Q: The target is acetolactate synthase from Rhodobacterales.

Target sequence: MIYKTLAPITLALVATAATAQEVIVPSGIDVQLYDVILEPATQTARFRFHAPDIGGENGVSFAQAVPDIQYLCDEIVVPGLAENGWMGGDVVISLSANKVAFGVAHPETIQYFQPFSIQAGACMWEDF

Starting minibinder: NPPPFSREESRERYRLVREEMRRSMRAFLERLEAKSRSGRISRREAREAYEEQRMRMMELQSDVFIELGL

Here is the predicted structure of the unmutated complex.
């Protein structure tokens, strides 16, 4: 007897929506987006990523994370902003060894911050 | 405790730090180019030294950004 059992299969497909979406980065460390802050007054968008394996003696250094940070901007941030009609301005990407609140000092947590400007759909690394 | 700087003051200080870093890196590049022209280092050695210094300065920039609460 064939009932409409396809409805349970449809619910299983909904479960494929990854709320804790893992991002594959060049260094191979685990990276997860955990916060997005849009600041229209300054046209700044902050994308905050959890990366438990940065820093420390055996972790990924800032220099080793540079390609990861660039990749996140180009492949995650730019597409996400474009989908929300955010057409330019500044982006700040942070990697943090622990999930931490924005706007509060966390001296015990290793963090890497990198501002970018978006120009012609690409993340321009803001050197000095 | 009151914050040492407003958000706008922190942005201005960050901008000034970046301007100083740019000046420092230009001066460093000029010194490397002079050494390369005189044959004291190869072009490859100059490129490697510049990139090493650039990475140190970018890491410092990240630390300053965090310290200013930006």

Every structure and binding effect discussed here is computed, and none is measured.

The first candidate makes R7M+R54F+F65V across the binder's two helices. What happens?

A: It is predicted to weaken binding, and the starting design remains the parent sequence. In the parent, the binder's Arg7 lies near the target's like-charged Arg46, Arg54 forms a salt bridge with Asp127, and Phe65 rests against Val92, Phe113 and Pro115. Losing the bridge could hurt, but the candidate has no reliable modelled placement, and no single change can be blamed.

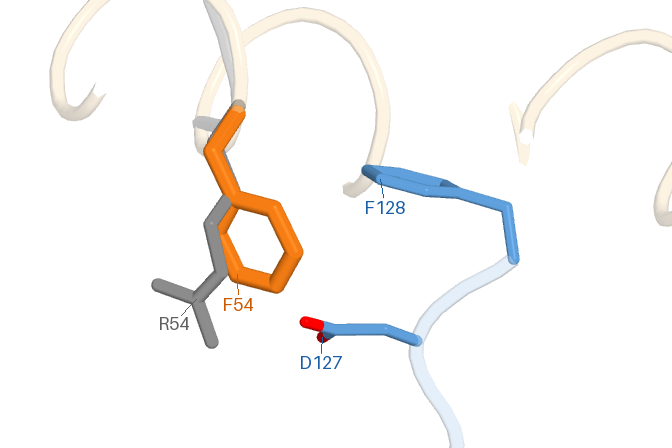
R54F near the target's Asp127 and Phe128, overlaid on the parent's pose, with the old side chain gray, the new one orange and target residues blue. Here and below, any dashes link polar atoms that lie close in one sampled model; a bond that most other predictions lack is treated as absent in the text.

Q: What about I66G, near the end of the second helix?

A: Predicted affinity increases, and this becomes the parent sequence. Ile66 lies against the target's Gln111 and Phe113, whereas glycine only grazes Phe113. Meanwhile the binder's Met55 gains contact with the target's Phe62. Glycine usually costs helix stability, so one possible reading is that removing a branched side chain here lets the helix settle better against the target.

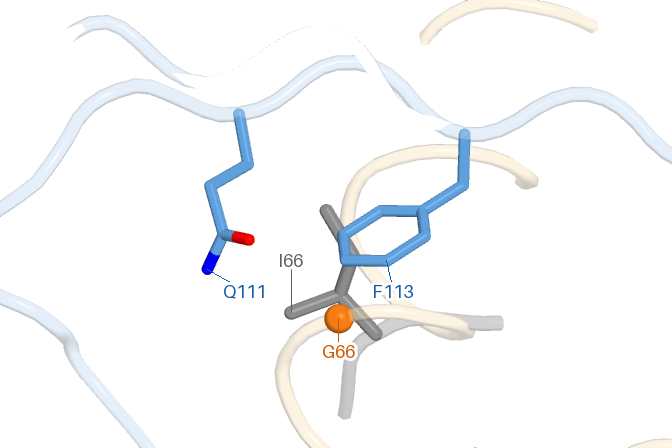
I66G beside the target's Gln111 and Phe113.

Q: How does R18A fare in the first helix?

A: It underperforms in silico and is dropped. Arg18 makes a salt bridge with the target's Glu126, hydrogen-bonds to the backbone of Asp127 and leans on Phe128. Alanine keeps only the Phe128 contact. Arginine's length and charge plausibly suit this acidic end of the target chain.

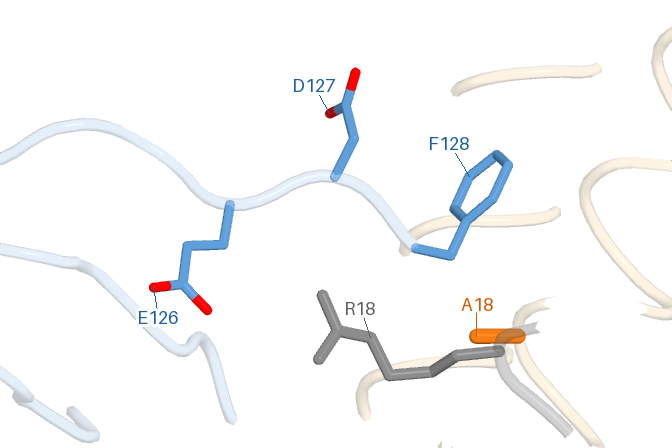
R18A with the target's Glu126, Asp127 and Phe128.

Q: And L70E, at the binder's last residue?

A: This is predicted to destabilize the complex severely, so Leu70 stays. Its backbone hydrogen-bonds to the target's Arg46, while the glutamate version cannot be placed with confidence. Glutamate could make the same backbone bond, so that contact does not explain the result. An extra charge may be poorly tolerated near the target's nonpolar Val100 and Phe102.

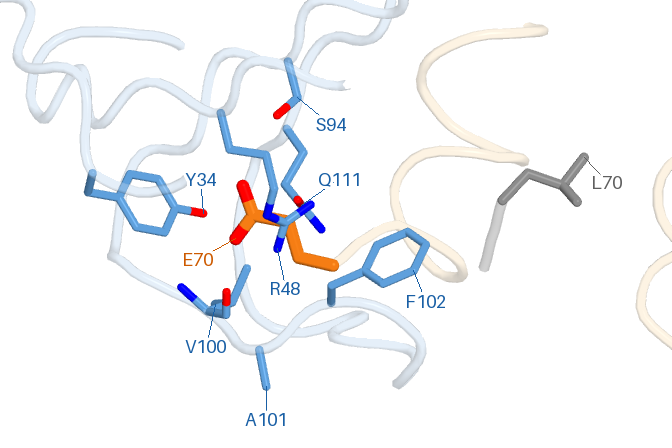
L70E overlaid on the parent's pose, among target residues including Tyr34, Arg48, Val100 and Phe102.

Q: What does Q61T do in the second helix?

A: Predicted affinity is about the same, and the parent sequence is kept. Gln61 lies against the target's Phe128, which the shorter threonine scarcely reaches. Elsewhere, the binder's Arg18 and Leu70 lose hydrogen bonds, while its Pro3 meets Gly103 and its Ser62 meets Tyr112. The gains and losses may cancel.

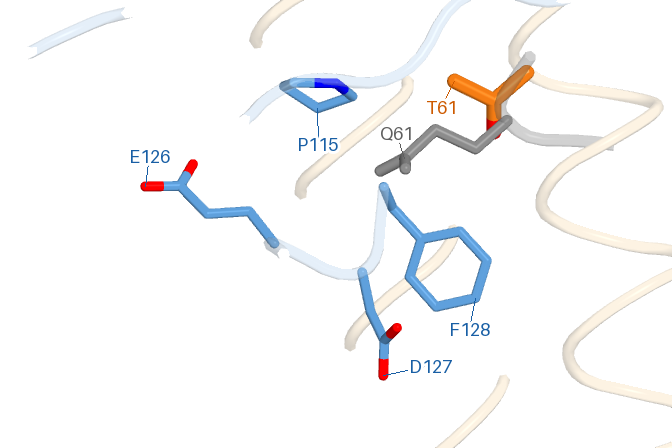
Q61T near the target's Pro115, Glu126, Asp127 and Phe128.

Q: One helical turn along, what about F65I?

A: It is predicted to strengthen binding greatly and becomes the parent sequence, carrying Gly66 with it. Phe65 contacts the target's Val92 and Phe113; isoleucine contacts Phe113 and Pro115, and the binder's Gln61 now reaches Pro115 too. A more compact hydrophobic side chain seems to fit this strand surface better. The gain comes even though Arg18 loses its salt bridge to Glu126 and its hydrogen bond to Asp127.

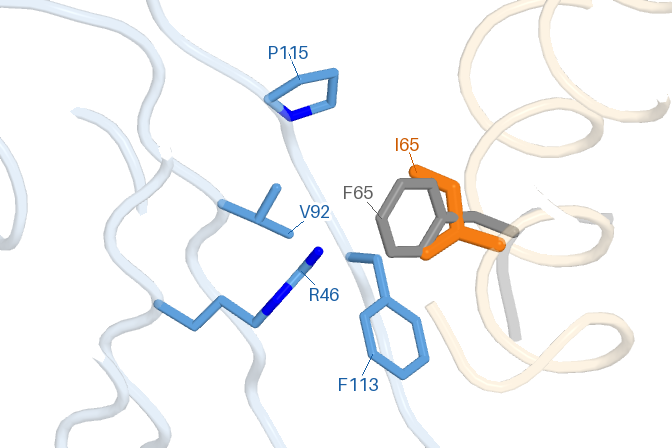
F65I with the target's Arg46, Val92, Phe113 and Pro115.

Q: Does F5Y, in the binder's opening loop, make a difference?

A: The candidate performs much like the parent sequence in silico and is not adopted. Neither ring has a lasting contact with the target, so the added hydroxyl presumably has no partner there.

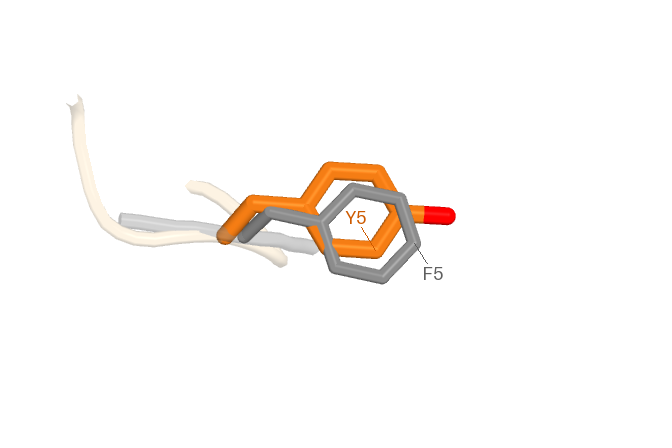
F5Y, with no target residue close enough to be drawn.

Q: What comes of R11H in the first helix?

A: Predicted binding hardly moves, so the parent sequence stands. Arg11 only brushes the target's Thr42, and histidine brushes Glu39 and Arg46 instead. The binder's Ile65 loses its Pro115 contact without evident cost. Position 11 appears peripheral.

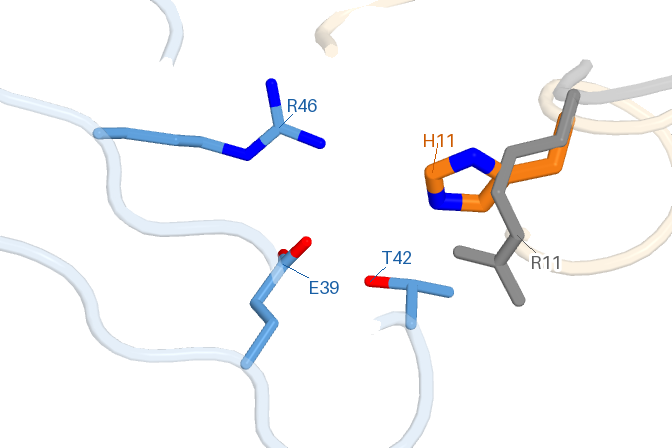
R11H near the target's Glu39, Thr42 and Arg46.

Q: How about Y14D+R18V+R54Q, spanning both helices?

A: Predicted affinity decreases sharply, and the set is discarded. In the parent, the binder's Tyr14 grazes Pro115, Arg18 lies against Phe128, and Arg54 pairs with Asp127. No dependable pose emerges for the candidate. Removing two positive charges and adding a negative one probably suits the target's acidic end badly, though the individual effects cannot be separated.

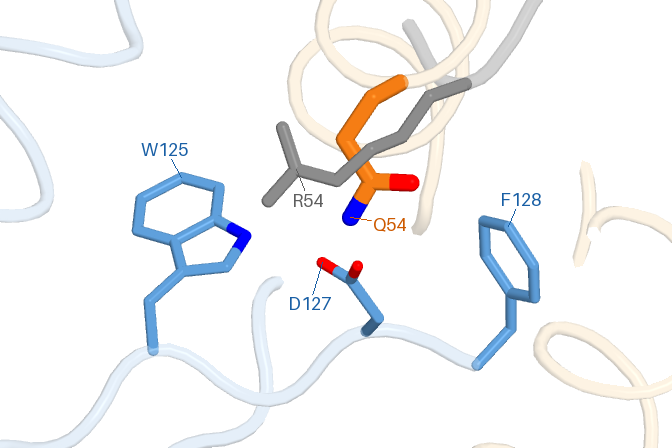
R54Q overlaid on the parent's pose, beside the target's Trp125, Asp127 and Phe128.

Q: What does M55L do in the second helix?

A: It leaves predicted affinity essentially level and is not taken up. Met55 covers Phe62, Ala63 and Val66 on a target helix. Leucine keeps Phe62 and Ala63 but loses Val66, which suggests that either nonpolar side chain covers enough of this patch.

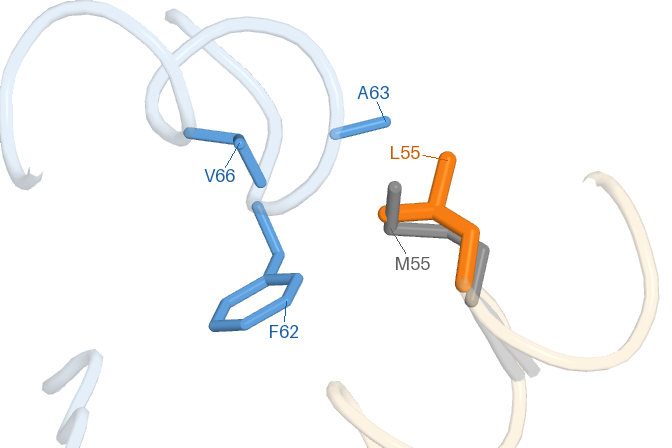
M55L against the target's Phe62, Ala63 and Val66.

Q: And R11S+R18K+L70P, in the first helix and the tail?

A: The combination is predicted to weaken binding greatly and is set aside. The parent's Arg18 rests on the target's Phe128, while Arg11 lightly touches Thr42 and Leu70 lightly touches Arg46 and Phe102. The candidate's placement is too uncertain to read contacts from. Lysine preserves charge and proline restricts the backbone, but neither is tested separately.

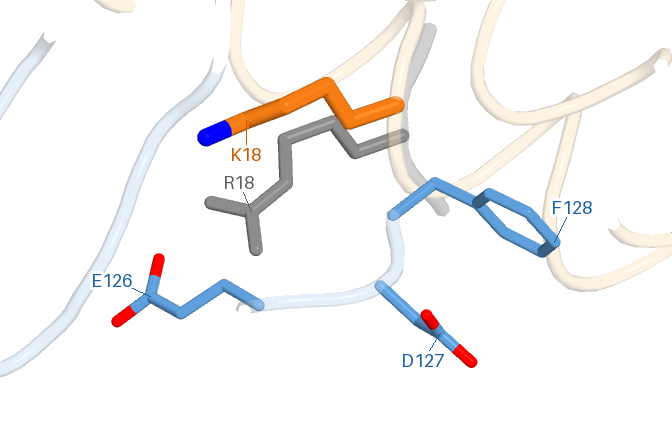
R18K overlaid on the parent's pose, near the target's Glu126, Asp127 and Phe128.

Q: What happens with R7Y, early in the first helix?

A: The complex is predicted to be about as stable as before, and Arg7 is retained. In this parent it forms a salt bridge with the target's Glu39 and contacts Phe102, but sits near the positive Arg46. Tyrosine hydrogen-bonds to both Glu39 and Arg46. Giving up an attraction along with a repulsion may be an even trade.

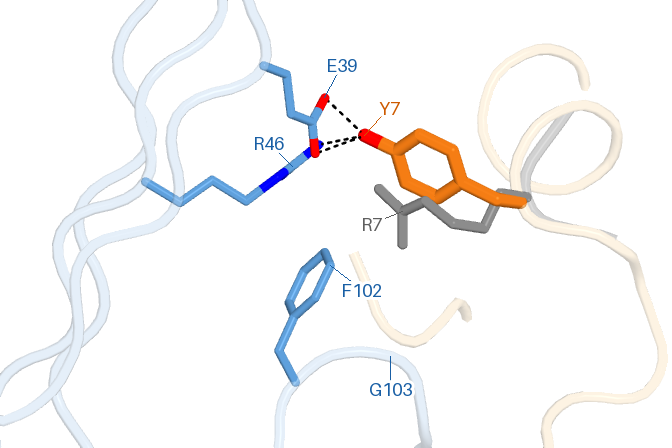
R7Y with the target's Glu39, Arg46, Phe102 and Gly103.

Q: Back at position 18, how does R18H do?

A: Predicted affinity decreases, so arginine stays. Both side chains contact the target's Phe128, but with histidine the binder's Arg22 loses its hydrogen bond to that residue's backbone. The Glu126 salt bridge is already absent from this parent, so it cannot be the whole reason arginine is preferred. Its reach or overall charge may help hold the target's end in place.

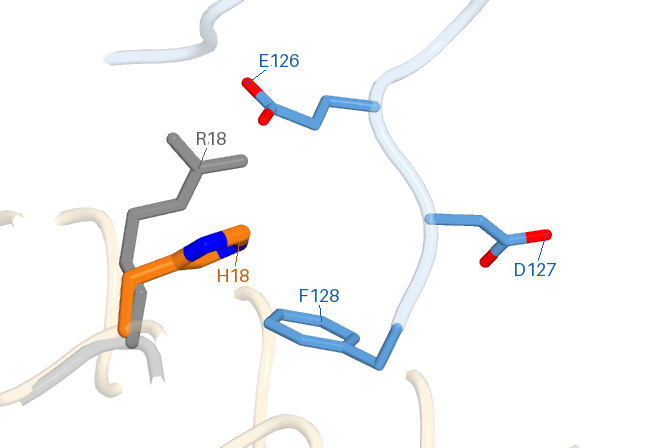
R18H near the target's Glu126, Asp127 and Phe128.

Q: What about R22Q+Q61M+G69H, in both helices and the tail?

A: It underperforms by a wide margin in silico and is not kept. Gln22 preserves Arg22's hydrogen bond and contact with the target's Phe128. Met61 keeps Phe128 but loses Pro115. His69 presses against Gly103, Val104 and Ala105, a target loop that Gly69 only skims. Crowding there, lost charge at 22 or the missing Pro115 contact could each contribute.

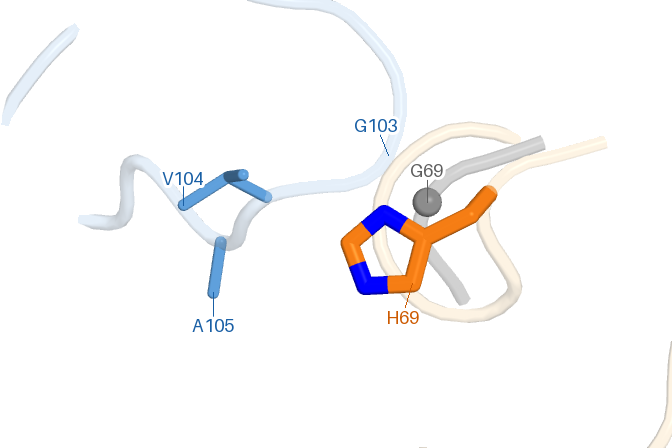
G69H beside the target's Gly103, Val104 and Ala105.

Q: And R22Y+Q61M+E67N, across the two helices?

A: A large drop in affinity is predicted, leaving the parent sequence in place. Tyr22 retains both of Arg22's interactions with Phe128, and Asn67 meets the target's Pro107, whereas Glu67 grazes Ala105. Both Met61 and Ile65 lose contact with Pro115. As in the previous candidate, Arg22 is replaced and Met61 introduced together, so their effects remain entangled.

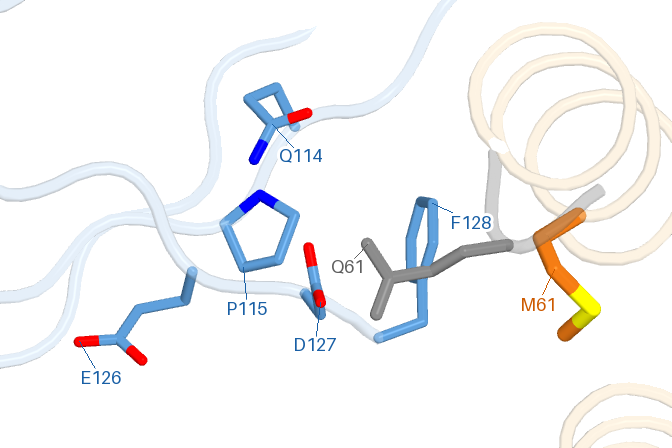
Q61M with the target's Gln114, Pro115, Glu126, Asp127 and Phe128.

Q: What does M21W do in the first helix?

A: It is predicted to destabilize the complex substantially, and Met21 stays. Both residues contact the target's Phe128, but with tryptophan the binder's Gln61 trades its close contact with Phe128 for a hydrogen bond to that residue's backbone. The bulky, rigid ring probably disturbs a pocket that flexible methionine lines comfortably.

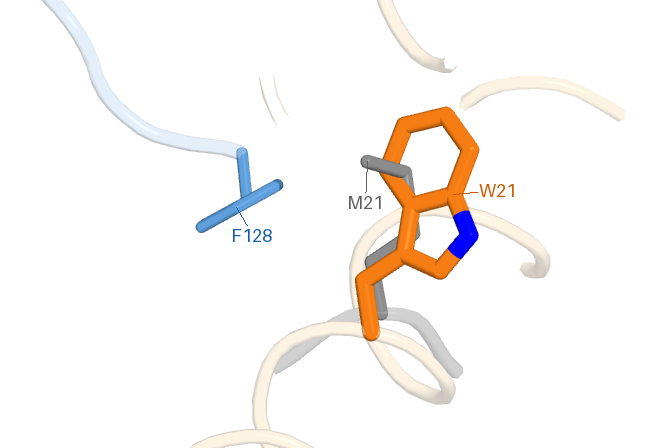
M21W against the target's Phe128.

Q: How does P2G+R22L+E67V fare, with changes in the opening loop and both helices?

A: Predicted affinity decreases steeply, and none is carried forward. Position 2 has no stable target contact either way, and position 67 still just grazes Ala105. Leu22 stays against Phe128 but cannot make Arg22's hydrogen bond to its backbone. That is a plausible cost, yet the Gln22 and Tyr22 candidates keep the bond and also fare poorly. The positive charge may matter, although position 22 never changes alone.

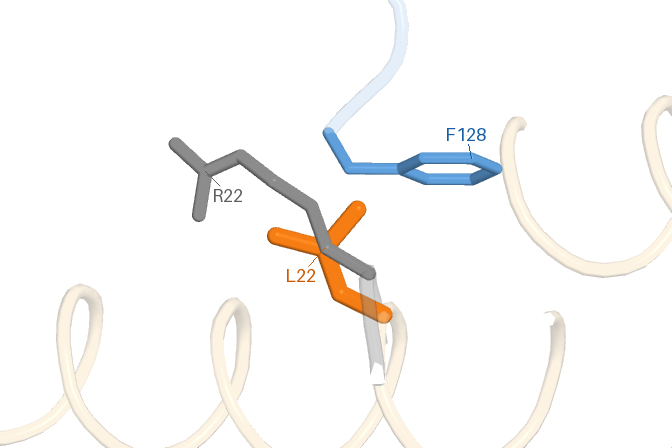
R22L beside the target's Phe128.

Q: What about R11H+M55L+Q61L, across both helices?

A: This candidate outperforms in silico and becomes the parent sequence. His11 brushes the target's Glu39 and Arg46, and Leu55 covers Phe62 and Ala63, as when each is tried alone. Leu61 keeps Gln61's contacts with Pro115 and Phe128 and adds Trp125. The binder's Tyr50 gains a hydrogen bond to Asp127, Arg54 reaches Trp125, and Met58 reaches Val66.

Since R11H and M55L are each neutral on the same parent, Q61L is the likeliest contributor, though the changes may cooperate. Leucine's shape seems to suit this cluster of rings, and being nonpolar may not suffice, given the methionine candidates.

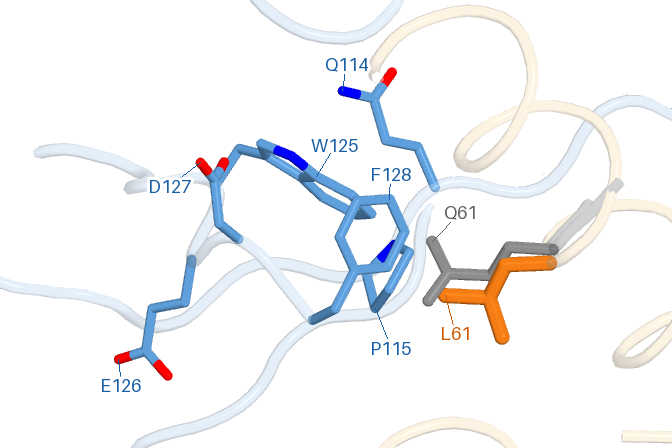
Q61L among target residues including Pro115, Trp125 and Phe128.

Q: What does L29R do, further along the first helix?

A: No appreciable shift in affinity is predicted, and Leu29 is kept. Leucine has no persistent target contact, and arginine only just reaches the target's Asp127. The charges are complementary, but so glancing an approach probably adds little.

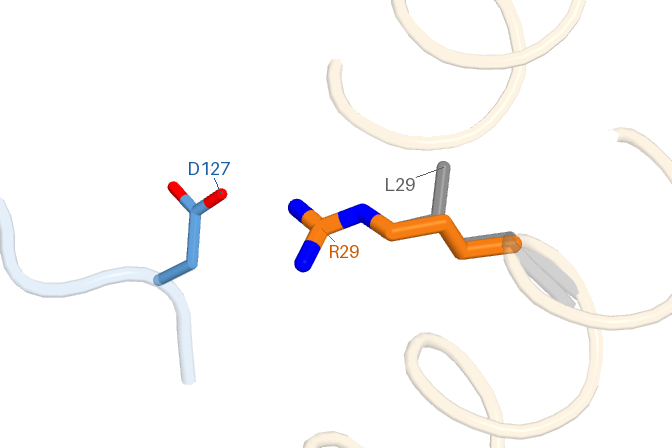
L29R near the target's Asp127.

Q: Which design is best overall?

A: It is the one carrying R11H+M55L+Q61L+F65I+I66G, which has a confidently modelled interface and is predicted to bind far more strongly than the starting design.

Final sequence: NPPPFSREESHERYRLVREEMRRSMRAFLERLEAKSRSGRISRREAREAYEEQRLRMMELLSDVIGELGL

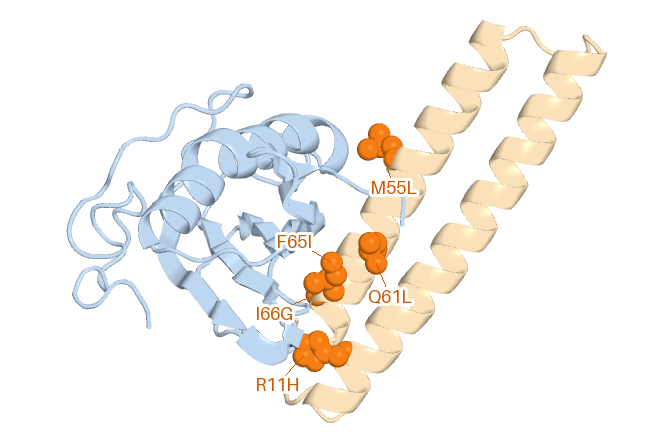
The final complex, with the target pale blue, the binder pale orange and side chains that differ from the start as orange spheres.

Q: What does this target want from a binder?

A: The predictions favor enclosing the target's Phe128 with the binder's Arg18, Met21, Arg22, Met25, Met57 and Leu61. They favor positive charge around that acidic end: Arg18 beats alanine and histidine, Arg22 hydrogen-bonds to the Phe128 backbone, and Arg54 joins Tyr50 in holding Asp127.

Along the second helix, they favor medium-sized nonpolar side chains: leucine or methionine at 55 and Met58 over the target's Phe62, Leu61 against Pro115 and Trp125, and Ile65 on Phe113 and Pro115. The binder's Ser62 hydrogen-bonds to the Phe113 backbone, and glycine beats isoleucine at 66. In the tail, the backbones of Gly69 and Leu70 bond to the target's Gly103 and Arg46.

Binder positions 5, 7, 11 and 29 tolerate the single changes tried. The predictions argue against tryptophan at 21, glutamate at 70, a return to phenylalanine at 65 and shortening Arg18. Replacing Arg22 or Arg54 also looks risky, though that evidence comes only from combined changes.